Researcher: The starting design is an 84-residue minibinder against a YybH family protein from Bacteroidota.

Target: MDSVASHFAEDCIQLPPNQPPIIGNENFKEVWNQNIQIGQWDFDLRTEKVKASGDLATEYGTYTLSFTPNENSPIPAMTDHGSYVVLWEKIDQEWKVLWDAPVSDLPLPGSGPELSPEE

Starting design: QSPYEIYSYMRVFARSIALEAMAGVLSAFDGEEDLKQAALDALKEEIENDDGLDEAFPGVEILSLEVEDEDDDTFVVKVRIRIR

Modelled complex:
Amino acid sequence: MDSVASHFAEDCIQLPPNQPPIIGNENFKEVWNQNIQIGQWDFDLRTEKVKASGDLATEYGTYTLSFTPNENSPIPAMTDHGSYVVLWEKIDQEWKVLWDAPVSDLPLPGSGPELSPEE
Amino acid sequence: QSPYEIYSYMRVFARSIALEAMAGVLSAFDGEEDLKQAALDALKEEIENDDGLDEAFPGVEILSLEVEDEDDDTFVVKVRIRIR
Repeated sequence: MDSVASHFAEDCIQLPPNQPPIIGNENFKEVWNQNIQIGQWDFDLRTEKVKASGDLATEYGTYTLSFTPNENSPIPAMTDHGSYVVLWEKIDQEWKVLWDAPVSDLPLPGSGPELSPEE
Repeated sequence: QSPYEIYSYMRVFARSIALEAMAGVLSAFDGEEDLKQAALDALKEEIENDDGLDEAFPGVEILSLEVEDEDDDTFVVKVRIRIR
């Protein structure tokens, strides 16, 4: 039960864009299970930079995301790309994720006209 | 649930799981340069044999994991994941 979650701090904070934080691995698993049943998600991740000092490390990376809906999906197929920042902490000789924050390259929801004067 | 809400959650979830491979990369970063690649290879094998991953996060498949040594103190990890 606890084996895979051991790579994330028990109180890990995950920051989905434009949503409240998800605090704790149990909450993360619950939201995960609610969101994977609507199709296939394909991710490519690439680390760009890692900087470490003592028991803390930061990672900046890039991602792409592709979603292929199944018959029950409330959303269409989509793609995304962006960046992320992760804070890691070494706990008991193991590096664990403390904070995770993605940032999409795509426009914010409902922000099209206000990002540009053209409508 | 709006498309943006679901989308935001999935940006976090799949990446968070893929960052498990990064834990081994950070451990290799602490080691000697000669030992770094050996540590990364051992980590990759351990991740591929991790029984707990399927139990906690069913439907996750790691399609590829590549580690590239860029410079003296930088490296790139590329992970491709499929979630069903």

How does the binder sit?

Modeller: Its first helix lies across the target, with binder Met10, Phe13 and Leu26 against target Trp41, Trp32 and Trp88, respectively. Its second strand pairs, backbone to backbone, with the target strand running from Trp41 to Thr47. Every structure and binding outcome here is a computational estimate, and none has been measured.

Researcher: What happens on changing binder glutamate 20 to glycine and serine 27 to arginine?

Modeller: Affinity is expected to stay about the same, so the starting design remains the current lead. Both positions lie in the first helix. Glycine gives up the glutamate's hydrogen bond to target His7, while arginine, like the serine before it, only grazes target Trp95.

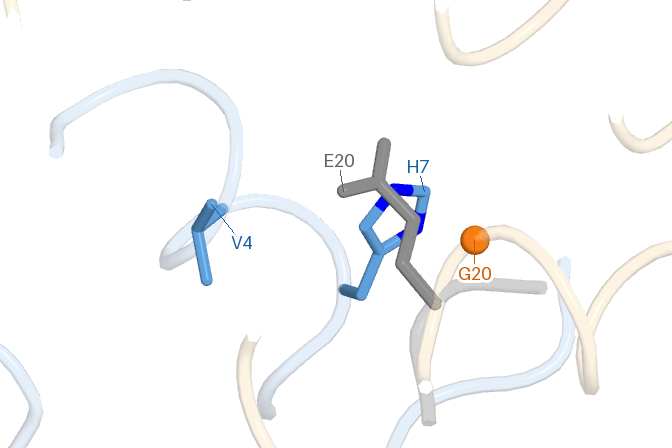
Binder glutamate 20 to glycine, with the old side chain in gray, the new residue in orange, and target Val4 and His7 in blue. Each close-up shows one of several predicted models, with close polar atoms joined by dashes; the discussion ignores those that don't recur across predictions.

Researcher: What about leucine 19 to arginine and methionine 22 to threonine, in the same helix?

Modeller: This variant is expected to enhance affinity and becomes the current lead. Arginine keeps leucine's contacts with target Trp88 and Val97, trades Tyr84 and Val86 for Phe8, and adds a salt bridge to target Asp100. Its long stem and charged tip may suit a hydrophobic patch bordered by an acid. Threonine stays against target Glu59 and Trp88 but leaves Thr47. Either replacement could account for the gain.

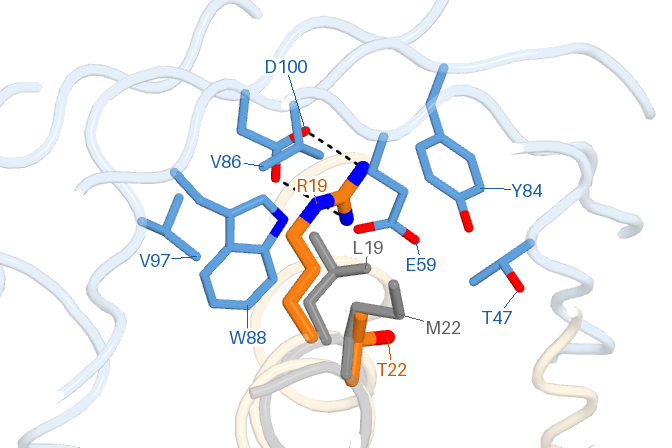
Binder leucine 19 to arginine and methionine 22 to threonine, with target Glu59, Trp88, Val97 and Asp100.

Researcher: And glutamate 20 to glycine with arginine 82 to aspartate?

Modeller: That pair is expected to reduce affinity and is dropped. Glycine loses contact with target Val4 and His7. On the binder's second strand, aspartate gives up the salt bridge to target Asp42. Since glycine was tolerated in an earlier variant, the charge reversal is the likelier cause.

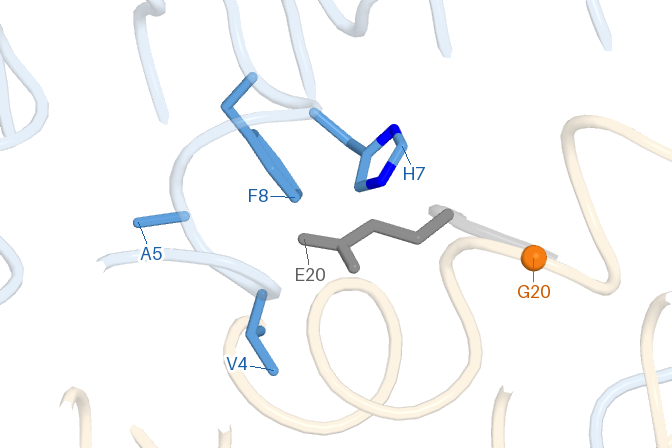
Binder glutamate 20 to glycine, with target Val4, Ala5, His7 and Phe8.

Researcher: How do glycine 52 to threonine and proline 58 to methionine fare?

Modeller: No real change in affinity is predicted, and the current lead stands. Binder position 52, in the third helix, hardly reaches target Ser3 with either residue. In the following loop, proline rests against target Ile36, whereas methionine only skims it and Trp32.

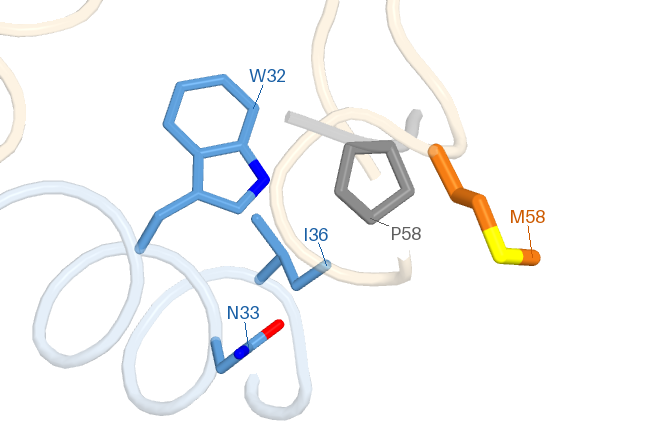
Binder proline 58 to methionine, with target Trp32, Asn33 and Ile36.

Researcher: What of arginine 11 to glutamine with arginine 82 to lysine?

Modeller: Reduced affinity is expected, so both arginines stay. In the first helix, glutamine hydrogen-bonds to target Tyr63 and Asp80 but cannot keep the salt bridge to Asp80. Lysine retains a positive charge yet loses the bridge to target Asp42, suggesting that reach and shape matter too.

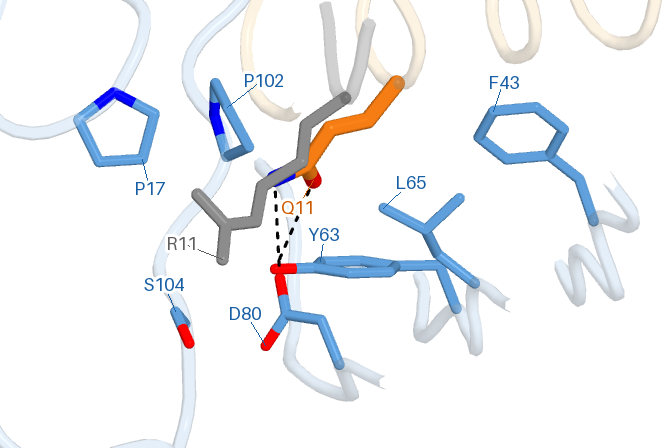
Binder arginine 11 to glutamine, with target Tyr63, Asp80, Pro102 and Ser104.

Researcher: Suppose we change alanine 23 to leucine and leucine 26 to phenylalanine.

Modeller: Together they are expected to reduce affinity, and neither is kept. Binder position 23 trades target Trp88 for Trp95, and position 26 adds target Ala57. Meanwhile, binder Val77 loses a hydrogen bond to target Thr47. Extra bulk on the helix may disturb the binder's strand.

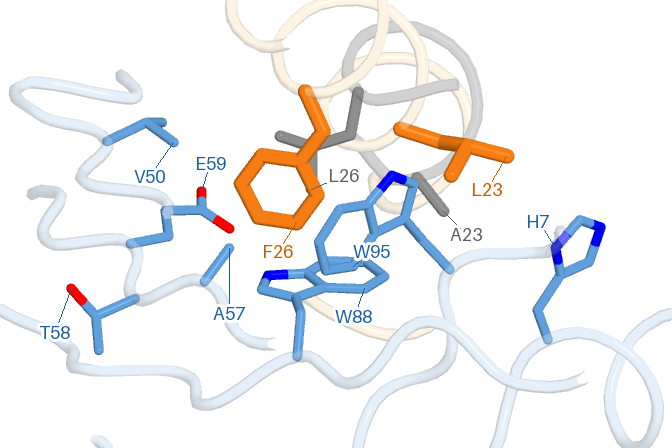
Binder alanine 23 to leucine and leucine 26 to phenylalanine, with target His7, Ala57, Trp88 and Trp95.

Researcher: And phenylalanine 57 to tryptophan with arginine 82 to histidine?

Modeller: The variant is expected to reduce affinity and is set aside. In the current lead, the binder's loop residue Phe57 lies against target Phe28, Lys29 and Trp32, and its Arg82 pairs with target Asp42. The variant cannot be placed reliably, so its contacts offer no explanation.

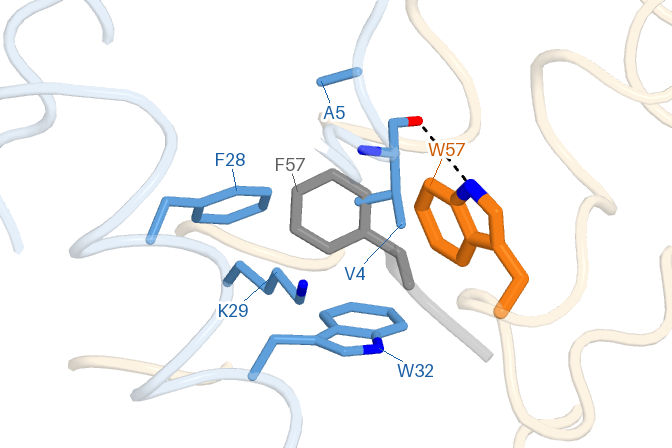
Binder phenylalanine 57 to tryptophan, with target Phe28, Lys29 and Trp32.

Researcher: What about phenylalanine 57 to serine with arginine 80 to histidine?

Modeller: Predicted affinity falls, leaving the current lead in place. Serine makes no lasting contact where the ring met target Phe28, Lys29 and Trp32. On the binder's strand, histidine still touches target Asp44 but lacks arginine's salt bridge. Either loss could matter.

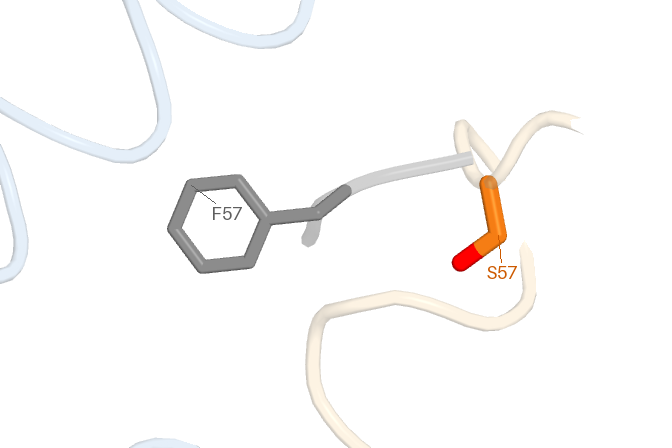
Binder phenylalanine 57 to serine, with the old binder laid onto the new pose and no target residue close enough to draw.

Researcher: How about alanine 56 to valine, proline 58 to leucine and phenylalanine 75 to tyrosine?

Modeller: These are expected to reduce affinity and are not carried forward. Beforehand, binder Ala56 in the third helix brushes target Lys29 and Trp32, binder Pro58 meets target Ile36, and binder Phe75 in the second strand meets target Val50. The variant's placement is too uncertain to show why it fares worse.

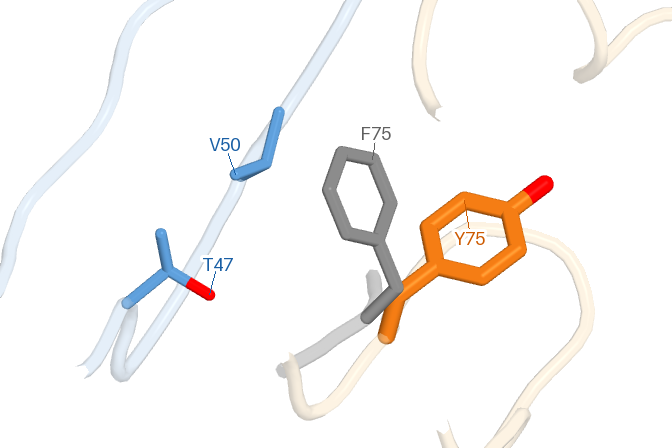
Binder phenylalanine 75 to tyrosine, with the variant laid onto the earlier design's pose beside target Thr47 and Val50.

Researcher: What follows from valine 12 to arginine, arginine 15 to asparagine and glutamate 20 to lysine?

Modeller: This set is expected to enhance affinity greatly and gives us a new current lead. All three sit in the first helix. Valine touched target Gln14, Pro16 and Pro102; arginine instead lies along target Ile22 and Phe28 and forms a salt bridge with Glu26. Asparagine exchanges contact with target Tyr84 for a hydrogen bond to Asp100. Lysine stays against target Val4 and His7 and adds hydrogen bonds to Ser6 and the backbone of Ser3 and Val4.

Elsewhere, binder Tyr9 gains a hydrogen bond to the backbone of target Phe28. Better matching of polar groups is a plausible explanation, though no single replacement can be credited.

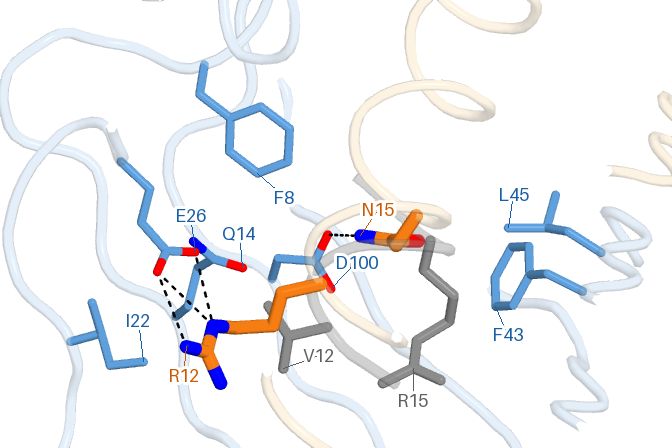
Binder valine 12 to arginine and arginine 15 to asparagine, with target Gln14, Ile22, Glu26 and Asp100.

Researcher: And serine 8 to threonine with lysine 20 to asparagine?

Modeller: A large reduction in affinity is expected, so neither stays. Threonine keeps serine's hydrogen bond to target Gln19 and adds contact with Pro16. The shorter asparagine bonds to target His7 but loses lysine's bonds to Ser3, Val4 and Ser6. Binder Tyr9 also leaves target Phe28, suggesting a wider shift of the helix.

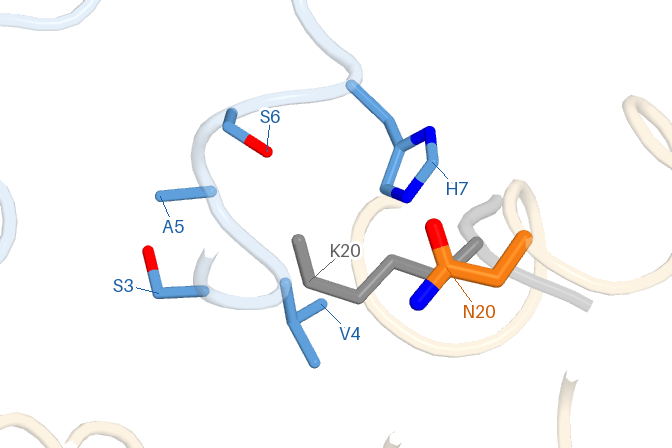
Binder lysine 20 to asparagine, with target Ser3, Val4, Ser6 and His7.

Researcher: What about serine 16 to threonine, glutamate 46 to leucine and valine 77 to tyrosine?

Modeller: They are expected to reduce affinity, and the current lead holds. In the first helix, threonine trades target Val4 for Phe28. In the second, leucine touches target Val4 but cannot keep glutamate's hydrogen bond to Ser3. Tyrosine preserves the strand pairing and adds contact with target Leu45 and Thr47. Binder Arg12, however, loses its salt bridge to target Glu26, which may outweigh the additions.

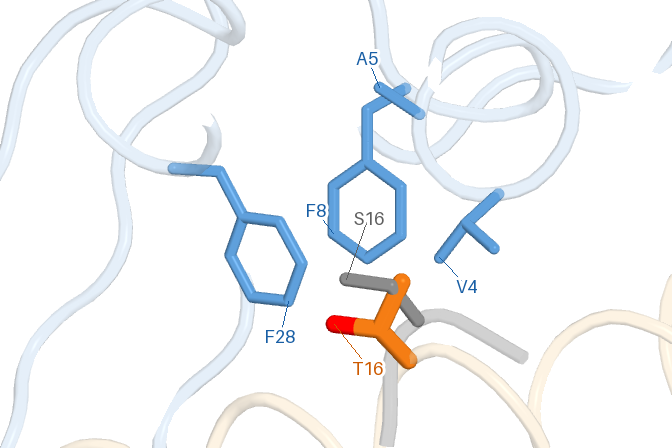
Binder serine 16 to threonine, with target Val4, Phe8 and Phe28.

Researcher: How do aspartate 51 to glutamine and valine 79 to tryptophan fare?

Modeller: Affinity is expected to drop sharply, so both are discarded. In the third helix, glutamine loses aspartate's faint contact with target Ser3. Tryptophan keeps the strand's backbone bond to target Leu45 and also leans on that residue. Elsewhere, binder Arg12 parts from target Glu26, and binder Tyr9 loses its bond to target Phe28, so the cost may be indirect.

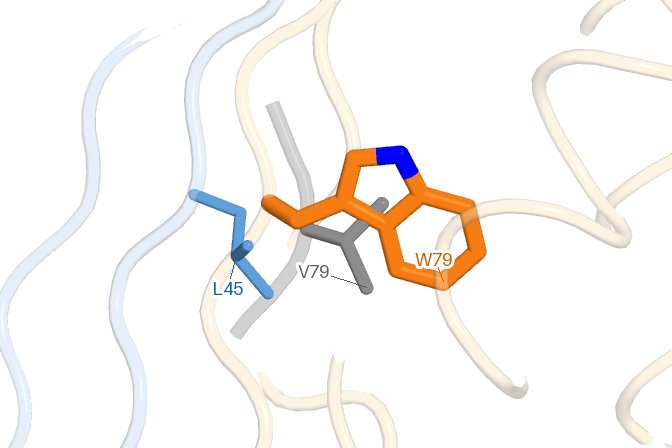
Binder valine 79 to tryptophan, with target Leu45.

Researcher: And threonine 74 to serine with valine 77 to lysine?

Modeller: Enhanced affinity is expected, making this variant the current lead. Both lie in the second strand. Where threonine scarcely met target Val50, serine hydrogen-bonds to its backbone. Lysine keeps the backbone pairing with target Thr47 while its side chain lies against that residue and hydrogen-bonds to it. Together they may secure this end of the strand, although binder Asn15 loses its bond to target Asp100.

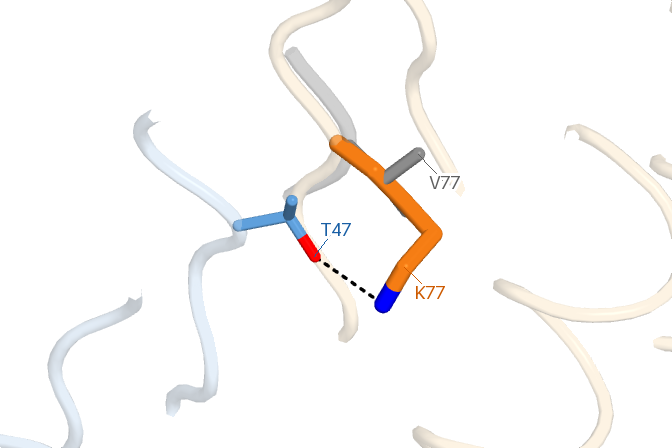
Binder valine 77 to lysine, with target Thr47.

Researcher: What of alanine 56 to tyrosine with valine 79 to tryptophan?

Modeller: That combination is expected to reduce affinity greatly and is not kept. Alanine grazed target Lys29, and tyrosine adds only glancing contact with Ser3 and Trp32. Tryptophan again rests on target Leu45, and binder Tyr9 again loses its bond to target Phe28. The repetition casts suspicion on tryptophan, though it never appears alone.

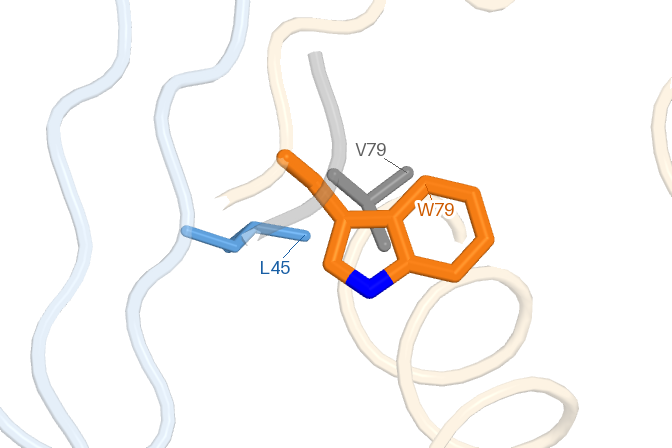
Binder valine 79 to tryptophan, beside target Leu45.

Researcher: How about arginine 12 to isoleucine and lysine 78 to arginine?

Modeller: Here predicted affinity is much reduced, and the current lead is unchanged. Isoleucine touches target Gln14, Pro16, Phe28 and Pro102 but gives up Ile22 and the salt bridge to Glu26. On the strand, arginine gains a bridge to target Asp44 while remaining, like lysine, near the positive target Arg46. Binder Tyr9 also loses its bond to target Phe28. The losses along the helix probably dominate.

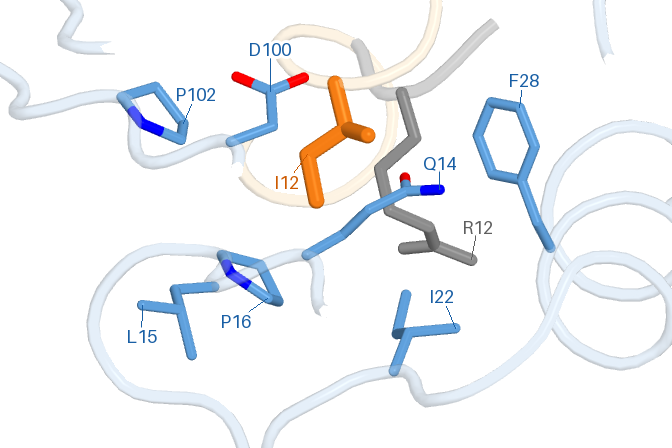
Binder arginine 12 to isoleucine, with target Gln14, Pro16, Ile22, Phe28 and Pro102.

Researcher: Which design is best overall?

Modeller: The current lead, which is expected to have far higher affinity than the start. It carries Arg12, Asn15, Arg19, Lys20, Thr22, Ser74 and Lys77, and its interface is predicted with confidence.

Final design: QSPYEIYSYMRRFANSIARKATAGVLSAFDGEEDLKQAALDALKEEIENDDGLDEAFPGVEILSLEVEDEDDDSFVKKVRIRIR

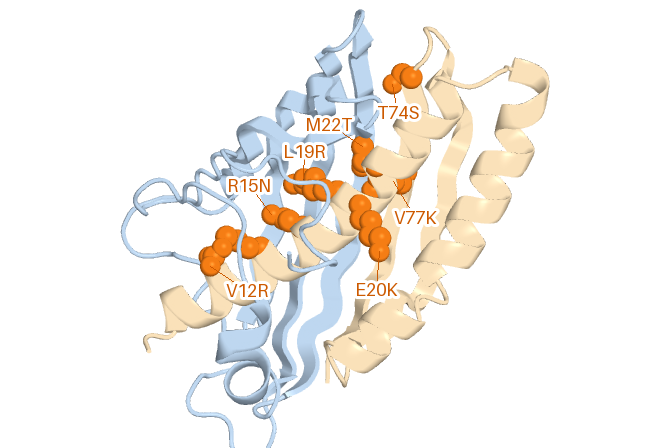
The whole final complex, with the target in pale blue, the binder in pale orange, and side chains that differ from the start as orange spheres.

Researcher: So what does this target want from a binder?

Modeller: The predictions favor a helix and a paired strand, with hydrophobic side chains such as binder Met10, Phe13, Leu26, Phe57 and Ile83 covering the target's aromatic residues. Around them, they favor arginines at binder positions 11, 12, 19, 80 and 82, facing target Asp80, Glu26, Asp100, Asp44 and Asp42, respectively. Lysines at binder positions 20 and 77 and small polar residues at 15, 22 and 74 belong to the favored combinations too.

They disfavor giving up those salt bridges, removing the ring at binder position 57, or adding bulk at 23 and 26 together or at 79. Binder Tyr9's bond to target Phe28 also seems worth protecting, since it disappears with every large predicted loss. Because the replacements come in groups, each single-position preference remains an inference.